User: The target is a DUF6455 domain-containing protein from Alphaproteobacteria: MAQIPLGDIERHFWLTRSVARTIGVSFTEALAEKRLTEEGYAELITRCRAAGCTERCQLWLACQQGRAEAAPEFCTNAEALDRLR

The starting binder is a nanobody: QWQLVESGGGLVQAGGSLRLSCTASGFTFSNYIMGWYRQTAGNEREWVAFILVGGVTLYADSVKGRFTISRDNAKNTVYLQMNSLKPEDTAVYYCAAQDERVATPFDSDYSYWGQGTPVTVSS

A model of the two together, with the target as the first chain:
């Protein structure tokens, strides 16, 4: 029996990526440089899917005018993303 | 202008293999995350796989170990090798592209989508 209800994996892949890009983190580079494992990447996405903050995250992203200094306080991945900078 | 054209779909017996191709034009292919999605009638489109600009791959759990996404930047082409096919894999398969450099506030759509290539897996 799957761990339901999780948010859509595809949507949360993009939300997680968008927050990362906004704070200067490229998952492509992090994975290539081994600063992030494939398992770790899946974990980031899973935490995002479970957090229930999609609407707040979308609003936060819409308010950014370029690079942000940190992920929003509500983001369950904030600490992990900061370490990938 | 831009275009994504899928090919390689068809009818195959369960346990068989197919290779899908998606050829891009009208944009700088090497800057794009490429993905494959699939859709059955009456259902939402399901993510299958992504390949990042650097070549790192991600897969949905339902296809991991059976499907392989790859890209050839010289040919502007992304591939989906589908092995050990099951009737549940029957769907129209779509190629999609999104610029690696862009952070988007609302991810409801990709920058570009193909028209789809149908795959039928018979039991």
């Amino acid at each position: 029996m799957a761990q339901i209800p999780l948010g859509d994996i595809e949507r949360h892949f993009w939300l997680t990526r968008s927050v990362a890009r906004t704070i200067g983190v490229s998952f492509t580079e992090a994975l290539a440089e081994k600063r992030l494992t494939e398992e770790g990447y899946a974990e980031l996405i899973t935490r995002c899917r479970a957090a229930g903050c999609t609407e707040r995250c979308q609003l936060w992203l819409a308010c950014q005018q370029g690079r942000a200094e940190a992920a929003p306080e509500f983001c369950t991945n904030a600490e992990a993303l900061d370490r990938l900078r | 202008q831009w275009q994504l054209v899928e090919s390689g779909g068809g009818l195959v017996q369960a346990g068989g293999s197919l290779r899908l191709s998606c050829t891009a034009s009208g944009f700088t292919f090497s800057n794009y995350i490429m993905g494959w999605y699939r859709q059955t009638a009456g259902n939402e489109r399901e993510w299958v796989a992504f390949i990042l600009v650097g070549g790192v791959t991600l897969y949905a759990d339902s296809v991991k170990g059976r499907f392989t996404i790859s890209r050839d930047n010289a040919k502007n082409t992304v591939y989906l090798q589908m092995n050990s096919l099951k009737p549940e894999d029957t769907a129209v398969y779509y190629c999609a592209a999104q610029d690696e450099r862009v952070a988007t506030p609302f991810d409801s759509d990709y920058s570009y989508w193909g028209q789809g290539t149908p795959v039928t897996v018979s039991s």

How does it sit on the target?

Advisor: Structures and outcomes here are all computed predictions, with no lab measurement behind them. Numbering is sequential along each chain.

The nanobody covers a mostly helical surface. Its framework residues Y37 and W47 meet target E10, while I33, F50 and Q98 gather around target W14. In CDR2, L58 lies against target F13 and Y41. CDR3 reaches target R17, S18, Q58 and L61. Each trial modifies the best design so far, called the parent.

User: Binder I33, in CDR1, rests on target W14 and R17. Would swapping the parent for I33H improve it?

Advisor: No, a predicted setback. The variant cannot be placed reliably, so its contacts are unknown. Polar histidine may suit the tryptophan ring and arginine stem less well than isoleucine.

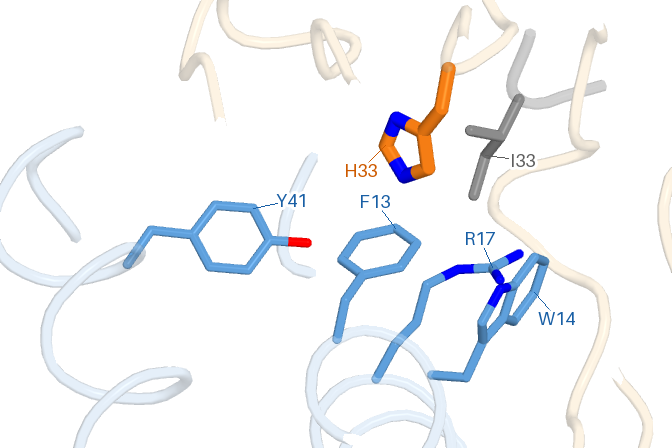
I33H, with the old side chain gray, the new one orange, and target F13, W14, R17 and Y41 blue. These views use one predicted model apiece and draw its polar contacts as dashes; some don't hold up in repeat predictions, and the text doesn't count them.

User: In CDR3, E100 hydrogen-bonds to target R17, S26 and T28, and A103 touches target S18. Does E100Q/A103W hurt or help?

Advisor: It hurts predicted binding badly. No dependable pose emerges. Losing a negative charge near an arginine could be responsible, as could crowding by tryptophan.

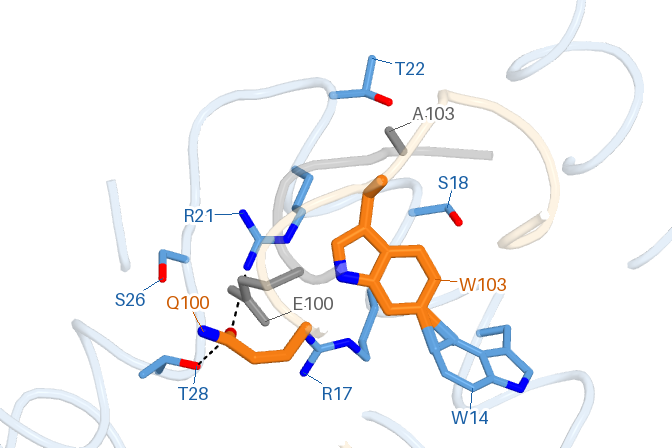
E100Q/A103W near target R17, S18, S26 and T28.

User: Binder L52, in CDR2, contacts target T28. What is the consequence of L52Y?

Advisor: Decline, as predicted. The binding arrangement becomes uncertain, though a plausible reason is too little room for an aromatic ring.

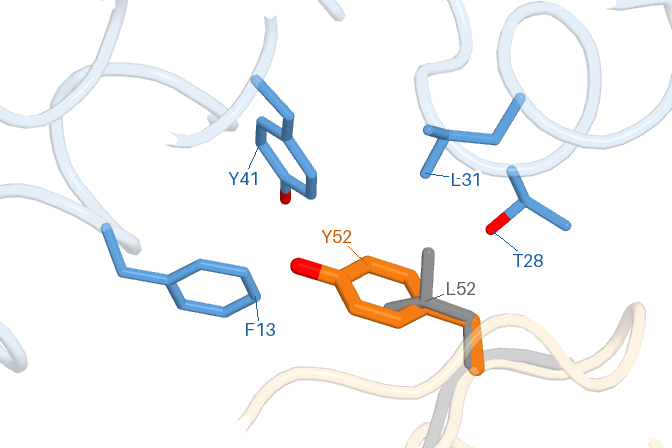
L52Y laid onto the parent's pose, with target F13, T28, L31 and Y41.

User: Binder E100 bonds to target R17, S26 and T28, and binder T104 has a backbone hydrogen bond to target S18. Does E100D/T104R raise, lower or preserve binding?

Advisor: It raises predicted binding greatly, and this becomes the parent. D100 forms salt bridges and backbone hydrogen bonds with target R17 and R21, and still bonds to target T28. R104 keeps the backbone bond, while binder V56 leaves target L31. The shorter acid probably places its charge better, though neither substitution is tested alone.

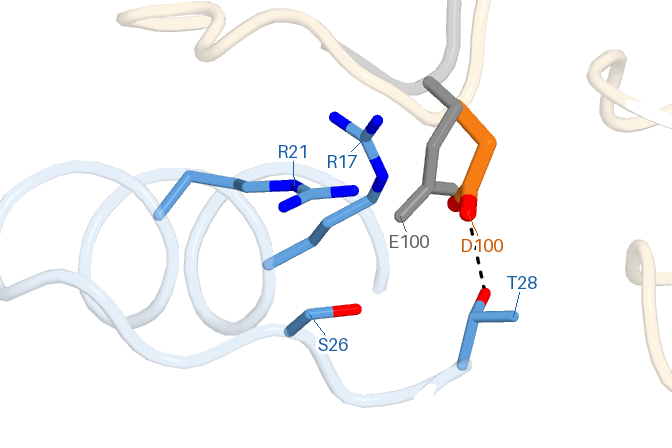
E100D among target R17, R21, S26 and T28.

User: Binder F50, in CDR2, lies against target E10, F13 and W14. Does F50G make the binder stick better?

Advisor: No, modelled binding is worse. G50 has no stable target contact. A new salt bridge from binder D61 to target R49 apparently cannot replace the lost aromatic packing.

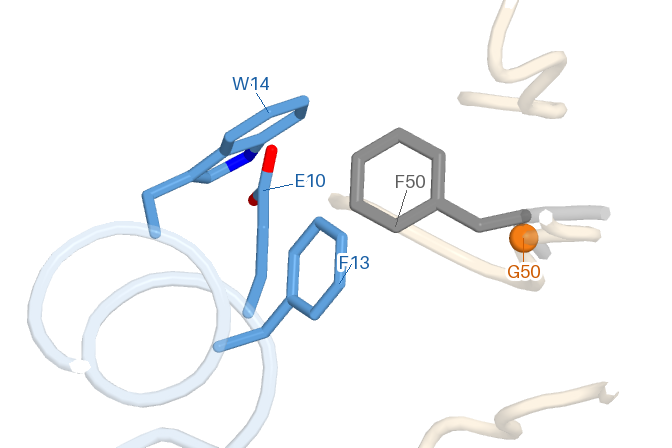
F50G beside target E10, F13 and W14.

User: In CDR3, F106 touches target L15 and Q58. Would F106P improve on the parent?

Advisor: No, it is predicted to be a lateral change, so the parent stays. P106 only grazes target L61, suggesting that the phenyl ring's contacts add little.

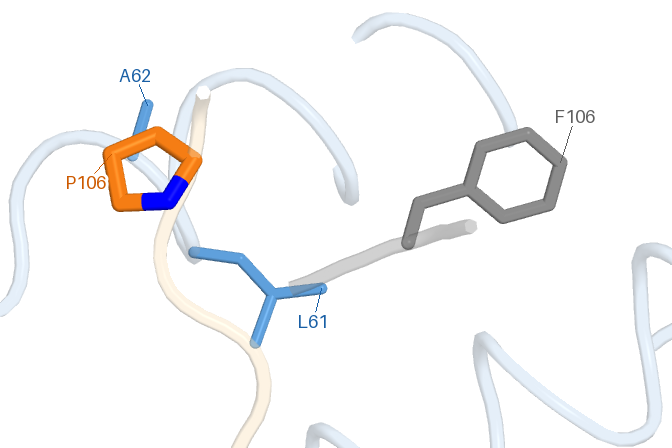
F106P near target L61 and A62, with the old binder laid onto the new pose.

User: Binder D100 engages target R17, R21 and T28, and binder P105 rests on target L61. Does D100G/P105L help or hurt?

Advisor: It hurts severely in the prediction. There is no trustworthy pose to inspect. Glycine cannot form the salt bridges, a likely cause, but replacing proline may also disturb CDR3.

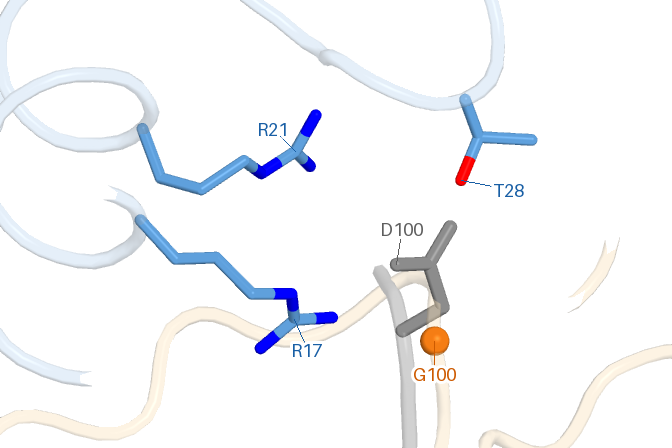
D100G with target R17, R21 and T28.

User: In CDR2, L52 now contacts target F13 and Y41, L58 contacts target F13 and I45, and Y59 brushes target I9. What is the verdict on L52V/L58F/Y59F?

Advisor: Improvement, by prediction, and all three carry forward. V52 and F59 keep the same partners, F58 adds target Y41, and binder V56 regains target L31. A smaller residue at 52 and a ring at 58 may fit this hydrophobic patch better together, but their shares cannot be separated.

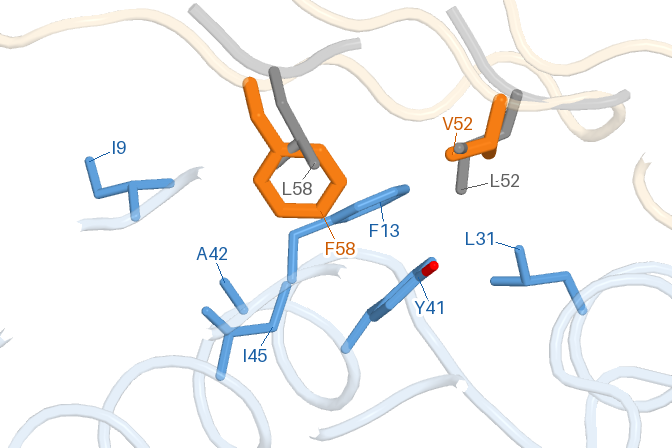
L52V/L58F against target F13, L31, Y41 and I45.

User: Binder F58 sits on target F13, Y41 and I45, and binder P105 has a backbone hydrogen bond with target S18. Does F58Y/P105I raise, lower or preserve binding?

Advisor: It lowers computed binding. Binder Y58 and V52 both lose target Y41. I105 keeps the bond and adds packing against target W14 and R17, and CDR3 gains contacts with target L61 and R11. The added hydroxyl may unsettle the hydrophobic patch enough to outweigh those gains.

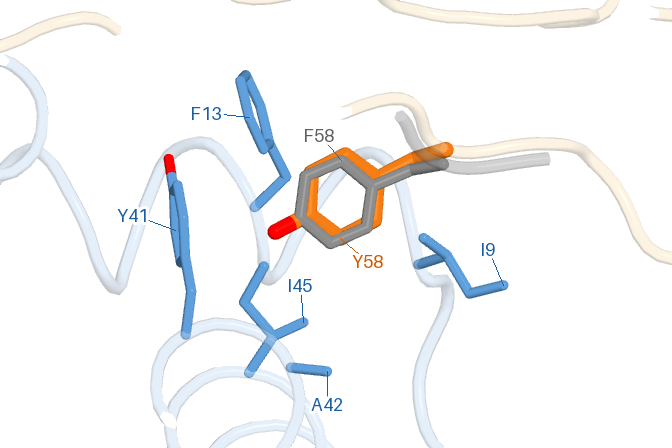
F58Y beside target F13, Y41 and I45.

User: In CDR3, Q98 leans on target W14. Does Q98W make the binder stick better?

Advisor: Yes, predicted binding improves, giving a new parent. W98 meets the same tryptophan, probably offering it a broader nonpolar surface. Binder Y110 loses its contact with target W14, while binder R101 gains a backbone hydrogen bond to target R21.

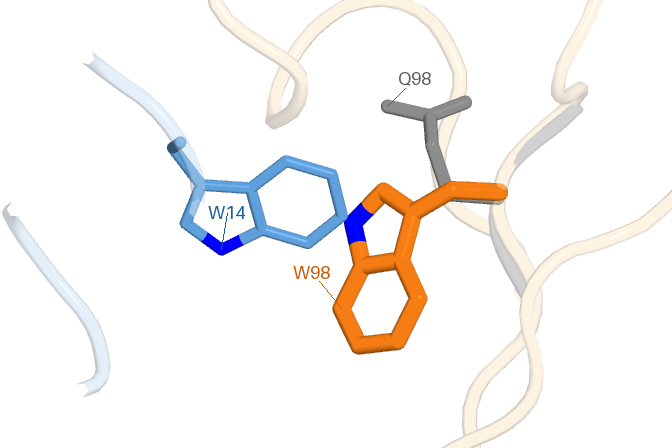
Q98W next to target W14.

User: Binder F50 contacts target E10, F13 and W14, and binder V52 contacts target F13 and Y41. Would switching to F50Y/V52F be an improvement?

Advisor: No, a large predicted setback. Y50 adds a hydrogen bond to target W14, and F52 adds target F27, T28 and L31. However, binder I33 loses target R17, and binder V53 loses target T28. The extra bulk seems to make its contacts by displacing neighbours.

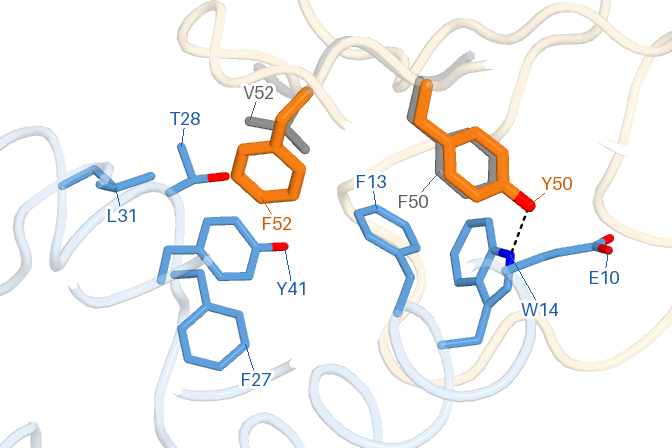
F50Y/V52F among target F13, W14, F27, T28 and L31.

User: Binder F58 covers target F13, Y41 and I45, while D99 in CDR3 skims target R17. Does F58Y/D99Y hurt or help?

Advisor: It hurts modelled binding greatly. Y99 makes a backbone hydrogen bond to target R17, but Y58 trades target Y41 for I9, and binder V56 loses target L31. Both Y58 variants give up target Y41, which casts suspicion on the hydroxyl without clearing D99Y.

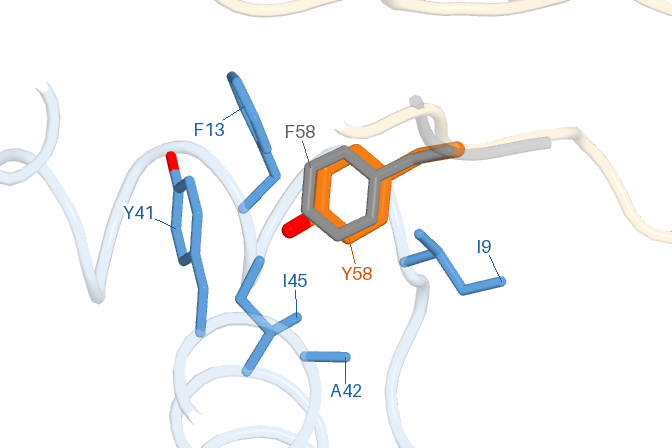
F58Y with target I9, F13, Y41 and I45.

User: Binder R104 hydrogen-bonds to the backbone of target L61, and binder F106 touches target Q58 and L61. What effect does R104N/F106Y have?

Advisor: None to speak of is predicted, and the parent stays. N104 bonds to target S18, Y106 meets target W14, and binder P105 picks up target R17. This stretch of CDR3 appears to have comparable alternative arrangements.

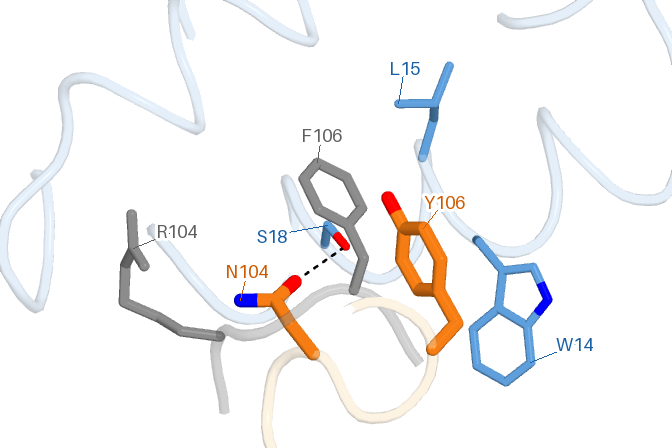
R104N/F106Y near target W14, L15 and S18, with the old binder laid onto the new pose.

User: In CDR3, D107 has no consistent target partner. Does D107A raise, lower or preserve binding?

Advisor: It preserves predicted binding and is not carried forward. A107 touches target W14, but that small contact seems to add little.

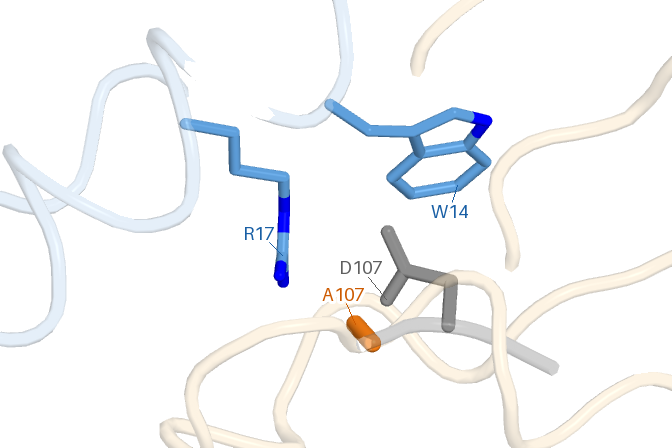
D107A beside target W14 and R17.

User: Binder D99 skims target R17, D100 holds target R17 and T28, and R101 has a backbone bond to target R21. Does D99Q/D100T/R101K make the binder stick better?

Advisor: No, expected binding is far worse. Q99 has no lasting contact, T100 makes only a backbone hydrogen bond to target R21, and K101 just brushes that arginine. Losing the salt bridge to target R17 is the likeliest cause, consistent with the other variants lacking an acid at 100.

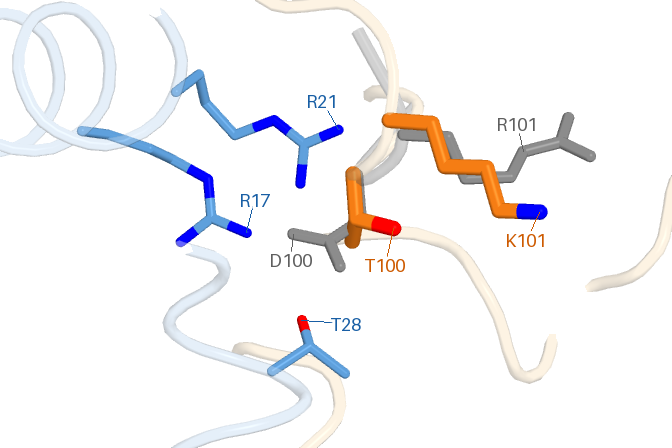
D100T/R101K with target R17, R21 and T28.

User: Binder A103 lightly touches target S18 and R21, and binder D107 has no regular partner. Would A103Y/D107R improve on the parent?

Advisor: No, the prediction is a lateral change, so neither is kept. Y103 lies against target R21 and T22, R107 finds no stable contact, and binder R101 loses its bond to target R21. Gain and loss may cancel.

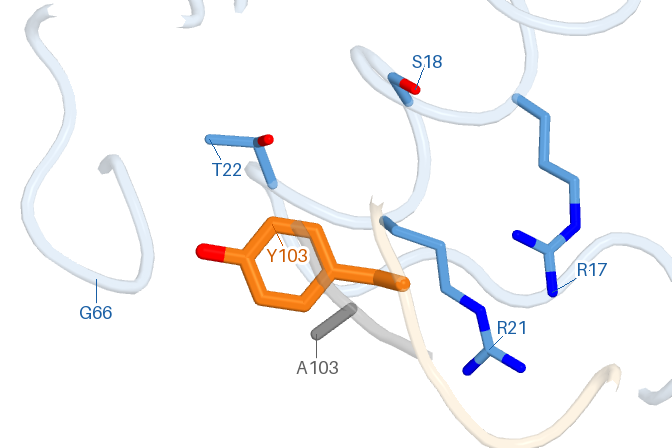
A103Y near target S18, R21 and T22.

User: Binder R104 bonds to the backbone of target L61. Does R104T help or hurt?

Advisor: Neither, in the prediction, and R104 stays. The restored threonine only grazes target S18. Since the arginine appears dispensable, E100D probably supplied the gain when the two arrived together.

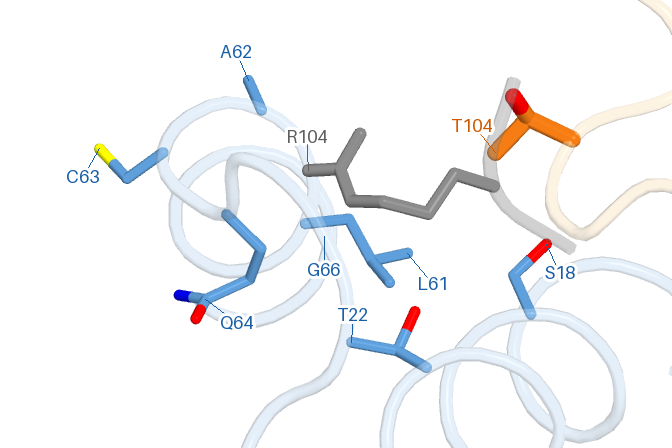
R104T with target S18, T22 and L61.

User: Binder V52 and F58 share target F13 and Y41, F58 also meets target I45, and binder D107 remains unengaged. What is the verdict on V52Y/F58M/D107T?

Advisor: Decline, as modelled. Y52 adds target F27 and T28, M58 exchanges target Y41 for I9, and T107 stays unengaged. Bulk at 52, loss of the ring at 58, or both may be responsible.

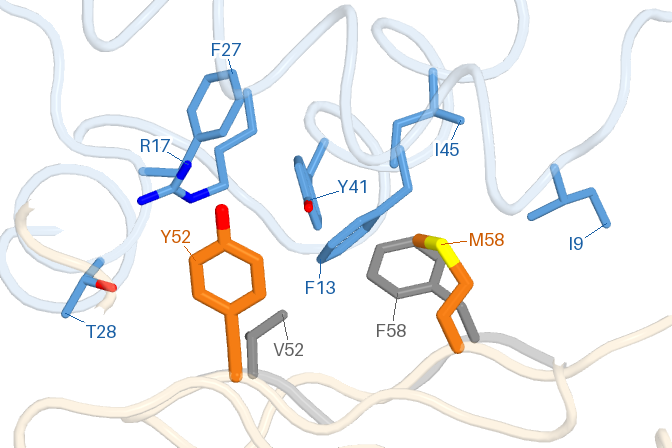
V52Y/F58M among target I9, F13, F27, T28 and Y41.

User: In CDR2, V56 contacts target L31, E38 and Y41. Binder R101 and R104 bond to target R21 and L61, respectively. Does V56N/R101W/R104L raise, lower or preserve binding?

Advisor: It lowers predicted binding sharply. N56 loses target L31, W101 rests against target R21 without the hydrogen bond, and L104 scarcely reaches target S18. Because 104 tolerates other substitutions, the polar residue at 56 and the tryptophan at 101 are the stronger suspects.

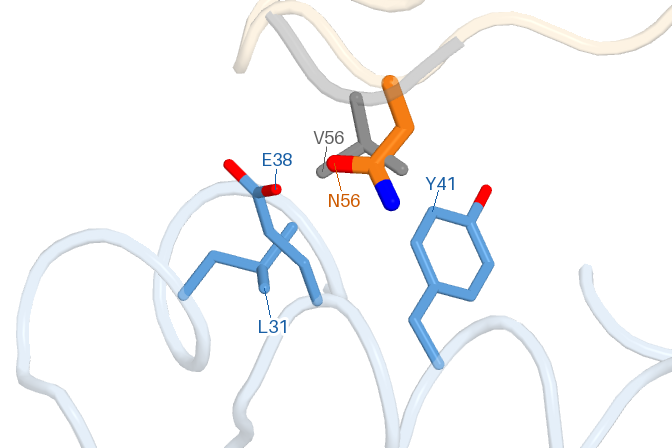
V56N beside target L31, E38 and Y41.

User: Which design is best overall?

Advisor: The one carrying L52V/L58F/Y59F/Q98W/E100D/T104R: QWQLVESGGGLVQAGGSLRLSCTASGFTFSNYIMGWYRQTAGNEREWVAFIVVGGVTFFADSVKGRFTISRDNAKNTVYLQMNSLKPEDTAVYYCAAWDDRVARPFDSDYSYWGQGTPVTVSS

It is predicted to bind far better than the start, with a confidently modelled interface.

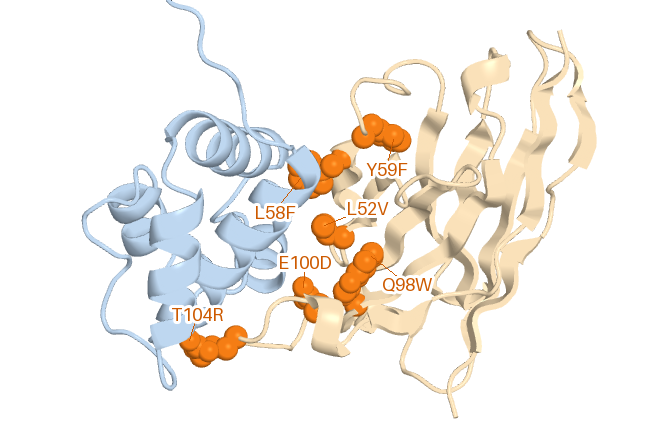
The final complex, with the target pale blue, the binder pale orange and side chains that differ from the start as orange spheres.

User: What does this target want from a binder?

Advisor: The predictions favor hydrophobic packing around target F13, W14 and Y41, with an acid facing target R17. On the binder, that means a short acidic aspartate at 100, aromatic F50, F58 and W98, and aliphatic I33, V52 and V56. Framework Y37 and W47 contact target E10, though neither is varied. Binder positions 104, 106 and 107 look tolerant, and 103 accepts tyrosine.

The predictions disfavor histidine at 33, removing the ring at 50 and placing an aromatic at 52. With less certainty, because these substitutions come only in combinations, they also disfavor neutralizing 100, tyrosine or methionine at 58, and asparagine at 56. Extra contacts tend not to help when they cost existing packing.